Interviewer: What is the target, and what is its site like?

Designer: It is a DUF1990 domain-containing protein from Corynebacterium hindlerae. The site is mostly helical, with some strand and loop, and mixes hydrophobic and basic side chains.

Interviewer: The target sequence is: MAPVTYPQKYIGISRNLSTHQGLLEAAGWHCFRIRSRIGTGKAAFETACGRLMAWEMQRHAGLRPLIDDHTVTLHLGPIKHRCFIVHAEQTAESACASYGTMPGHWESGEESFRVWMEADAVWAECAAFSRPQSWVTKIGGPVARLGQRIMARRYLGALVTSD

The starting 70-residue minibinder is: DLAEKARQAQKGLIILSAHAKNLVRTGEDGDPLLEEWLRKADKFERWLERKLAKVEAGEDDNFADAAEFQ

Co-folded model of the target and the binder:
Amino acid sequence: MAPVTYPQKYIGISRNLSTHQGLLEAAGWHCFRIRSRIGTGKAAFETACGRLMAWEMQRHAGLRPLIDDHTVTLHLGPIKHRCFIVHAEQTAESACASYGTMPGHWESGEESFRVWMEADAVWAECAAFSRPQSWVTKIGGPVARLGQRIMARRYLGALVTSD
Amino acid sequence: DLAEKARQAQKGLIILSAHAKNLVRTGEDGDPLLEEWLRKADKFERWLERKLAKVEAGEDDNFADAAEFQ
Repeated sequence: MAPVTYPQKYIGISRNLSTHQGLLEAAGWHCFRIRSRIGTGKAAFETACGRLMAWEMQRHAGLRPLIDDHTVTLHLGPIKHRCFIVHAEQTAESACASYGTMPGHWESGEESFRVWMEADAVWAECAAFSRPQSWVTKIGGPVARLGQRIMARRYLGALVTSD
Repeated sequence: DLAEKARQAQKGLIILSAHAKNLVRTGEDGDPLLEEWLRKADKFERWLERKLAKVEAGEDDNFADAAEFQ
């Protein structure tokens, strides 16, 4: 049983967000997806996959990830947000990692990151569903929504390569 | 306690705002989304400060008037 803040039936569905977005939004979840071309060629793909799996996205955004078993705690100064690692897989053709929020996190939700190739183009995507869990994020929702978009852009920026 | 929860959130927002200002300073040029976030976050933090003062003075007991940030 994963120790996440959202219903067990939703675990992992951020990896298929386009299929489930209508249902999630009808149930009160905010969904977003951001996709960008991050490079060209196999070397760029392998570098991006390595960065994804090594937590470089979070470091690029100014967070300090600390992994303990199946949990990652994302530190920003005294702020500590615990997440459960729902999925982590790397193949010759893609890499994907997913994290769900644990009790005490300001938000309830899950996000997935994926790197893959289409011909020689290397693509990355962040897909997430979330809703406020803390008292303050319930009243400051638009600020939280904009912050999520900014952080996702920073995360994907860490995967950009020249080669 | 409502006031304590709001104080914890205020501290967190101040930390996030300081981090966002650093990201602006290290960017190649200004990021309009990040600057808009900073403006919204500053307004929200000031509202929280005023709200907490009223709550602690016994003049208010809810957050129903947060609509200005929606």

How should we read its mutants?

Designer: Each is compared with the parent, the best design so far. All structures and effects on binding are computed, presumably reasonable guesses rather than measurements.

Interviewer: Do the binder mutations Ala9 to Asn and Phe44 to Trp favour binding or disfavour it?

Designer: They are predicted to disfavour it. They sit in helices 1 and 2 respectively, but neither parent nor mutant docks reliably, so contacts cannot say why.

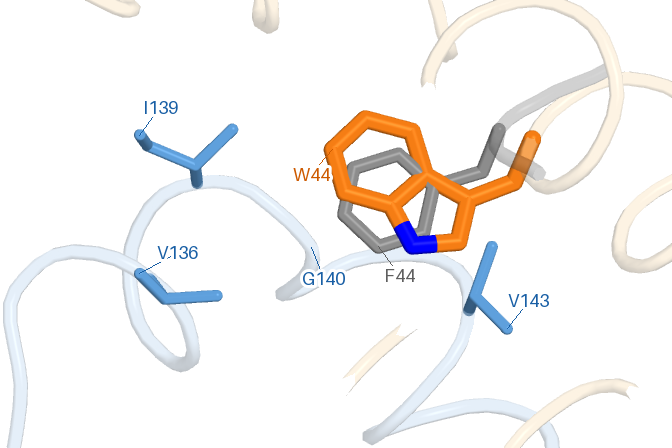
Phe44 to Trp, with the old side chain gray, the new one orange, and target Val136, Ile139, Gly140 and Val143 blue. Dashes in these pictures mark polar contacts in a single prediction; a bond that most other predictions lack is treated as absent in the text.

Interviewer: Is the mutant with Gln8 to Glu and Gln70 to Leu a stronger binder or a weaker one?

Designer: Neither; predicted binding is about equivalent. Glu8 in helix 1 grazes target Val136, and the terminal Leu70 rests on target Pro142 and Val143, without evident benefit.

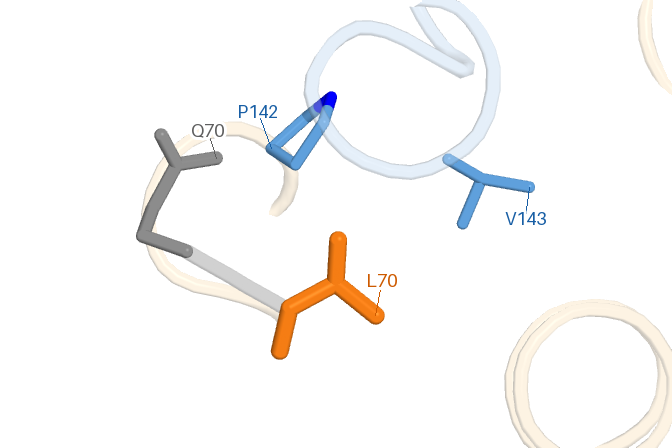
Gln70 to Leu by target Pro142 and Val143, with the parent laid onto the mutant's pose.

Interviewer: Is complex formation favoured by Lys5 to Ile with Leu33 to Phe?

Designer: Disfavoured, by prediction. Helix 1 loses a charge and helix 2 gains an aromatic ring, but there is no dependable pose to interpret.

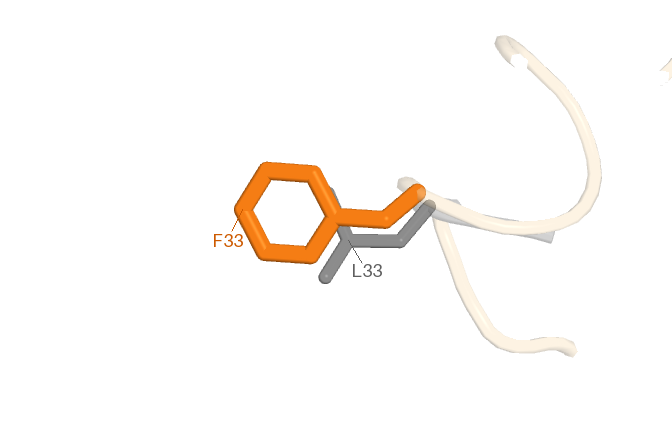
Leu33 to Phe, with the parent laid onto the mutant's pose and no target residue close enough to draw.

Interviewer: Do Asp31 to Phe and Leu34 to Glu weaken or strengthen the association?

Designer: They are expected to do neither. An acid leaves the connecting loop, another appears in helix 2, and the binder's placement stays uncertain.

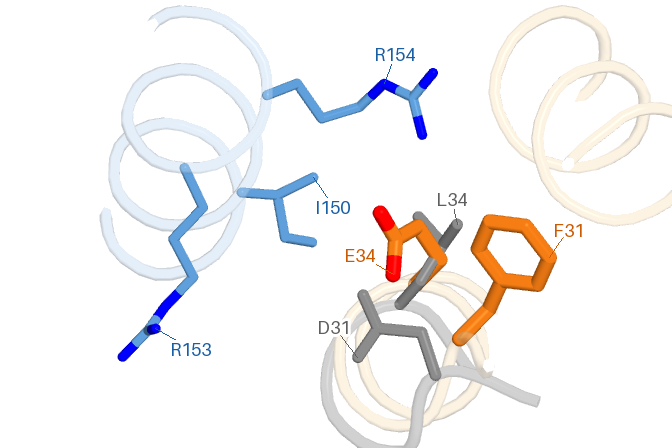
Asp31 to Phe and Leu34 to Glu, with target Ile150, Arg153 and Arg154.

Interviewer: Can you tell me whether Leu23 to Asp with Phe63 to Gln improves binding?

Designer: It looks neutral in the prediction. Hydrophobic side chains in helix 1 and the tail loop turn polar, and still no clear pose emerges.

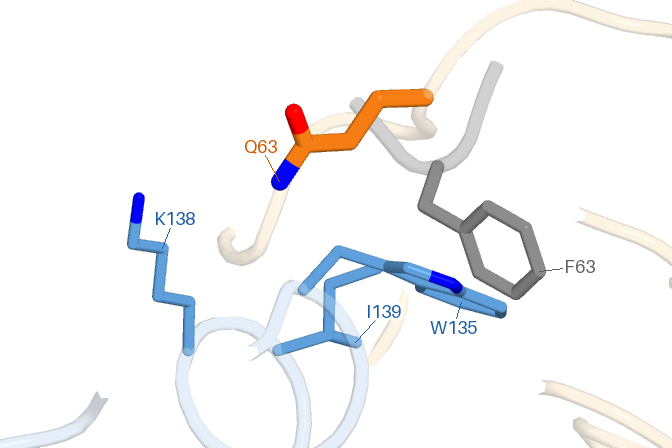
Phe63 to Gln by target Trp135, Lys138 and Ile139, with the parent laid onto the mutant's pose.

Interviewer: Do Lys5 to Glu and Trp37 to Lys favour binding or disfavour it?

Designer: They disfavour it, as modelled. One reverses a charge in helix 1 and the other removes a large ring from helix 2. The docking is too uncertain to blame either.

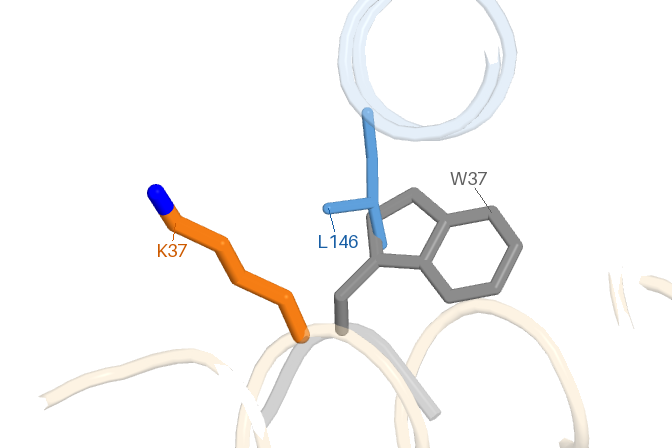
Trp37 to Lys by target Leu146, with the parent laid onto the mutant's pose.

Interviewer: Do Asp31 to Ala and Glu36 to Asn make a stronger binder or a weaker one?

Designer: A weaker one is predicted. The loop and helix 2 each lose an acid, with no trustworthy contacts to explain the decline.

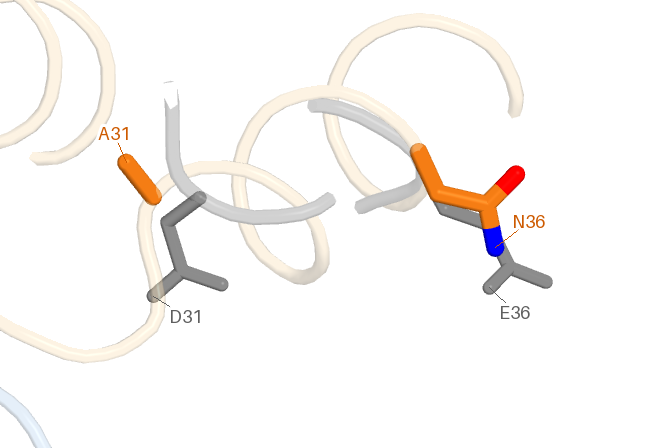
Asp31 to Ala and Glu36 to Asn, with the parent laid onto the mutant's pose and no target residue nearby.

Interviewer: Is complex formation favoured or disfavoured by Phe44 to Val with Ala66 to Val?

Designer: Neither, in the prediction. The smaller Val44 only brushes target Ile139 and Val143, while Val66 in the tail lies against Ile139. The starting design remains the parent.

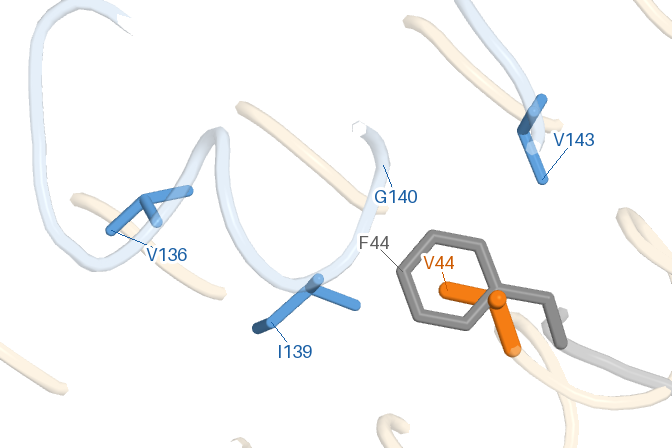
Phe44 to Val, with target Val136, Ile139, Gly140 and Val143.

Interviewer: Does Lys40 to Met weaken or strengthen the association?

Designer: It strengthens the predicted association. The binder now takes a defined pose, with Met40 of helix 2 against target Pro142 and Val143. That nonpolar patch presumably suits a flexible, uncharged chain better than lysine, whose charge is costly to bury. Met40 is carried forward.

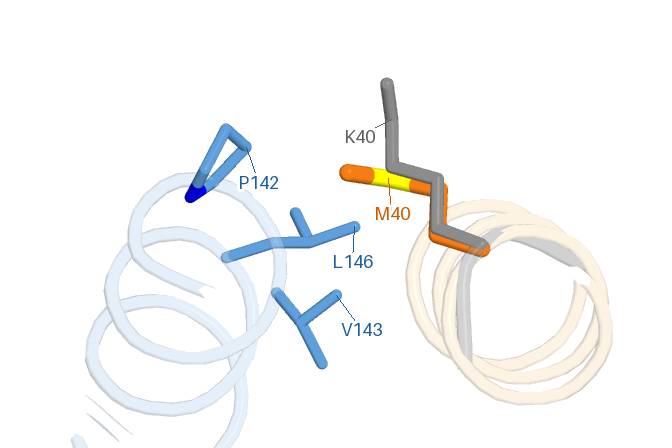
Lys40 to Met, with target Pro142, Val143 and Leu146.

Interviewer: Do Ala41 to Ser and Phe63 to Val improve or worsen binding?

Designer: They worsen predicted binding, and the pose becomes uncertain. In the parent, Ala41 of helix 2 skims target Val143 and Phe63 leans on target Trp135. Losing that aromatic pairing may matter, though neither mutation is isolated.

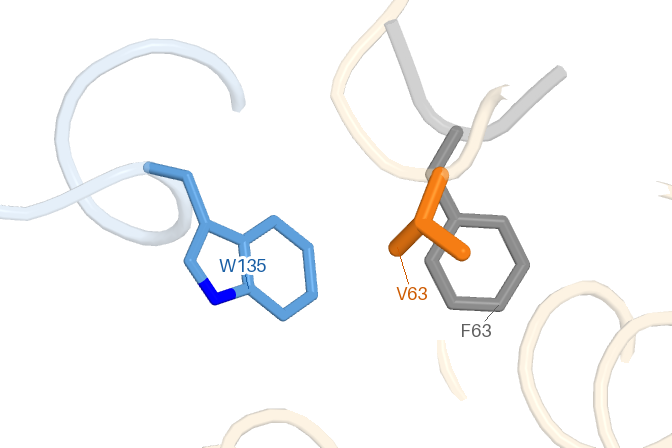
Phe63 to Val, with target Trp135.

Interviewer: Does Ala6 to Glu favour binding or disfavour it?

Designer: It is predicted to disfavour it heavily. Ala6 in helix 1 sits against target Trp135, and the mutant has no reliable placement. A long, charged side chain probably cannot fit where a methyl group meets the ring.

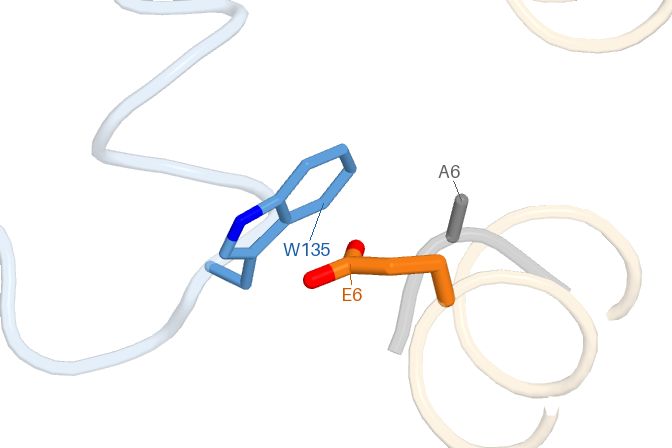
Ala6 to Glu by target Trp135, with the mutant laid onto the parent's pose.

Interviewer: Is the Met40 to Ala mutant a stronger binder or a weaker one?

Designer: A weaker one, as computed. The pose that sets Met40 on target Pro142 and Val143 no longer holds. Removing lysine's charge is apparently not enough; the position also seems to need reach.

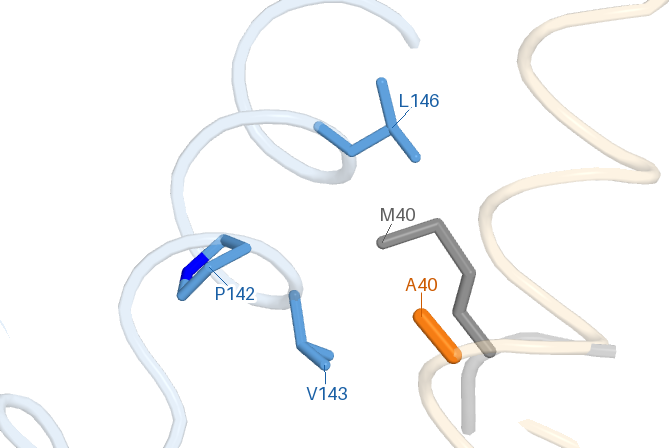
Met40 to Ala, with target Pro142, Val143 and Leu146.

Interviewer: Is complex formation favoured by Leu33 to His with Leu34 to Phe?

Designer: Disfavoured, by prediction, and the docking turns doubtful. Both parent leucines touch target Ile150, and Leu33 also meets target Leu146 and Arg153. Rigid rings may fit there less well, but either mutation could be responsible.

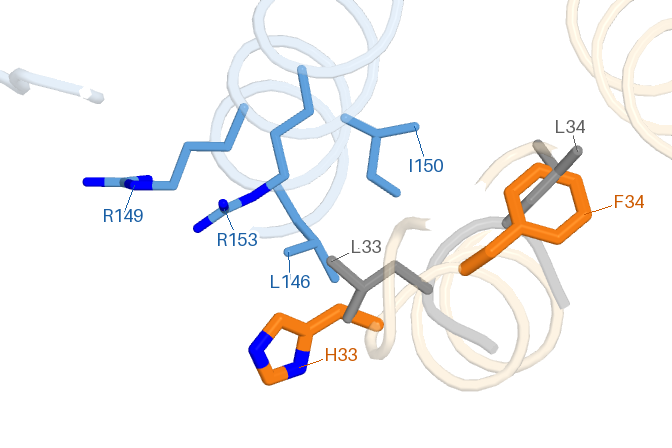
Leu33 to His and Leu34 to Phe, with target Leu146, Arg149, Ile150 and Arg153.

Interviewer: Do Leu2 to Arg and Gly12 to Gln weaken or strengthen the association?

Designer: They strengthen it, as modelled. In helix 1, Arg2 keeps leucine's contact with target Trp135, while Gln12 settles against target Ile79 and Trp106, which glycine hardly reaches. Filling that space and steadying the helix could help, though Arg2 may contribute. Both are kept, despite binder Leu48 leaving Trp135 and Gln70 losing a hydrogen bond to the backbone of target Ile139.

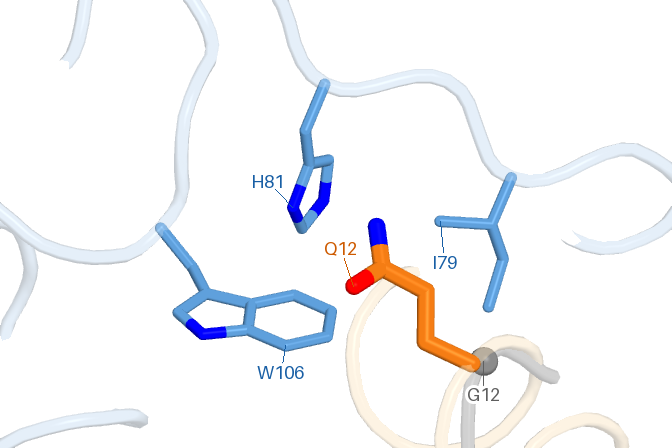
Gly12 to Gln, with target Ile79, His81 and Trp106.

Interviewer: Can you tell me whether Ile15 to Val with Trp37 to Glu improves binding?

Designer: It greatly worsens predicted binding, leaving no credible pose. In the parent, Ile15 of helix 1 contacts target Pro78 and Ile79. Trp37 covers target Val143, Leu146 and Ile150 and hydrogen-bonds to the Val143 backbone. A charge on that greasy surface is plausibly costly, as may be shortening Ile15.

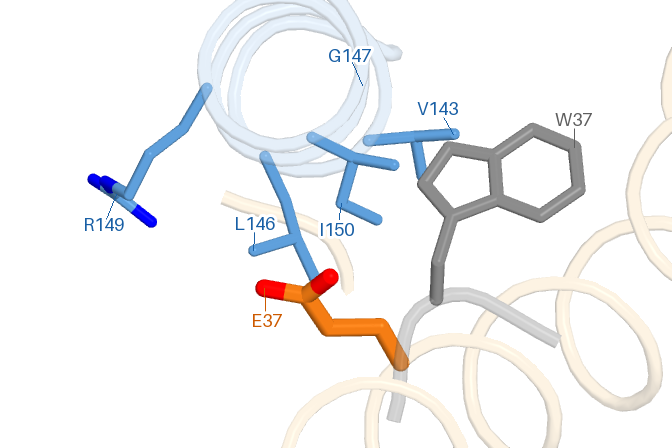
Trp37 to Glu by target Val143, Leu146 and Ile150, with the mutant laid onto the parent's pose.

Interviewer: Do Ile15 to Leu and Phe44 to Met favour binding or disfavour it?

Designer: They strongly disfavour it in the prediction. Leu15 still meets target Pro78 and Ile79. Met44 keeps target Val136 and Gly140 but loses Ile139, and binder Leu23 parts from target Arg154. Shape may matter beyond hydrophobicity, though these modest changes hardly explain so large a drop.

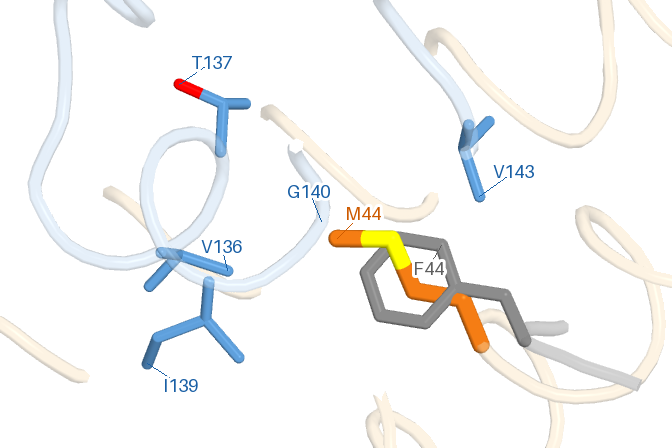
Phe44 to Met, with target Val136, Ile139, Gly140 and Val143.

Interviewer: Do Trp37 to Phe and Glu45 to His make a stronger binder or a weaker one?

Designer: A stronger one is predicted, and both are kept. Phe37 gives up tryptophan's hydrogen bond but retains its packing partners and adds target Gly147, where a smaller ring may nestle closer. Binder Asp31 gains a salt bridge to target Arg153, and Leu23 gains contact with target Ala61 and a backbone hydrogen bond to Arg154. Binder Ala9, Leu33 and Leu34 lose target Val136, Arg153 and Ile150 respectively. Position 45 in helix 2 has no lasting contact before or after, but could contribute indirectly.

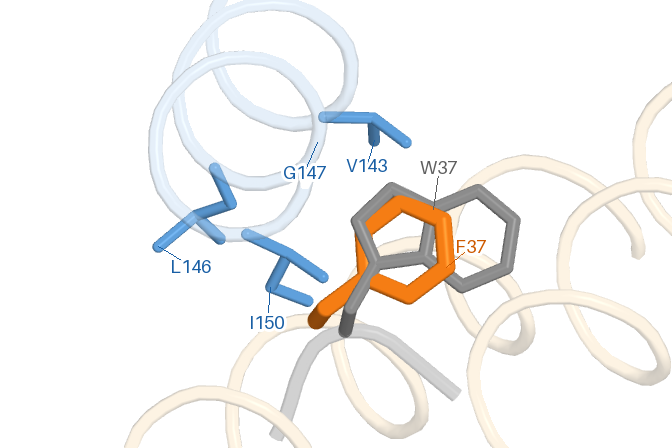
Trp37 to Phe, with target Val143, Leu146, Gly147 and Ile150.

Interviewer: Is complex formation favoured or disfavoured by Leu33 to Glu?

Designer: Disfavoured, as computed. Leu33 lies on target Arg149 and Ile150. Glu33 forms salt bridges with Arg149 and Arg153 and touches Leu146, but gives up Ile150. Binder Ile15, Leu34 and Met40 gain packing, while Leu23 loses both its new interactions. Exposed salt bridges probably do not repay those losses.

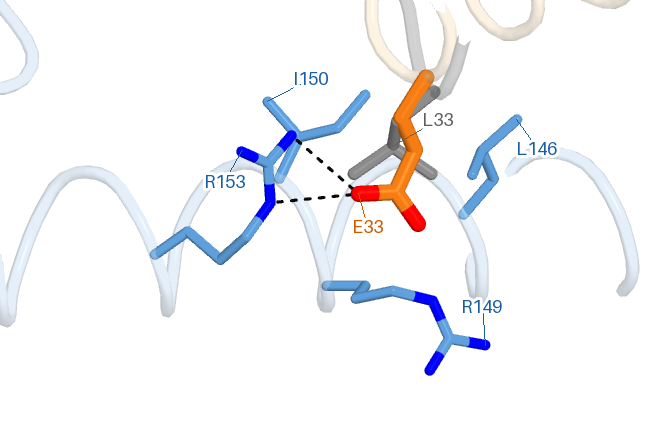
Leu33 to Glu, with target Leu146, Arg149, Ile150 and Arg153.

Interviewer: Which design comes out best?

Designer: The one with Leu2 to Arg, Gly12 to Gln, Trp37 to Phe, Lys40 to Met and Glu45 to His. Its interface is confidently modelled, and its predicted binding is far better than the start's.

Its sequence is: DRAEKARQAQKQLIILSAHAKNLVRTGEDGDPLLEEFLRMADKFHRWLERKLAKVEAGEDDNFADAAEFQ

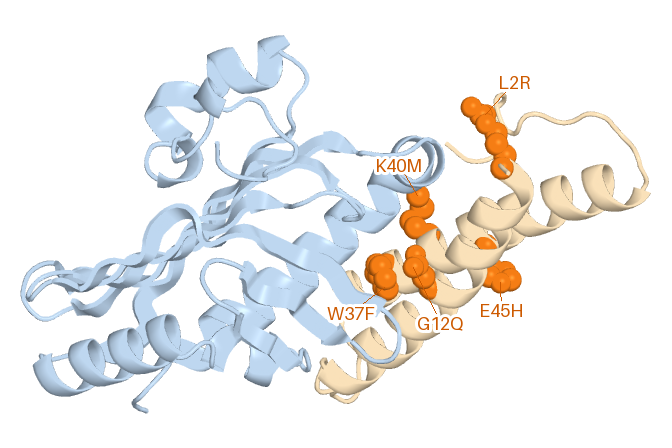
The final complex, with the target pale blue, the binder pale orange and side chains that differ from the start as orange spheres.

Interviewer: What does this target want from a binder?

Designer: The predictions favour well-fitted nonpolar side chains along binder helix 2: Leu33 on target Ile150, Phe37 over Val143 and Gly147, a long Met40, which ends up on Leu146, and Phe44 on Val136, Ile139 and Gly140.

In helix 1, they favour a small Ala6 against target Trp135, Gln12 reaching Ile79 and hydrogen-bonding to Trp106, and Ile15 on Pro78 and Ile79. The binder's loops add aromatic Phe63 on target Trp135 and acidic Asp31 opposite Arg153.

They argue against glutamate at binder positions 6 and 33, even where salt bridges are available, and against lysine or alanine at 40. Less certainly, since those mutations come in pairs, they discourage an acid at 37 and reshaping Ile15, Phe44 or Phe63.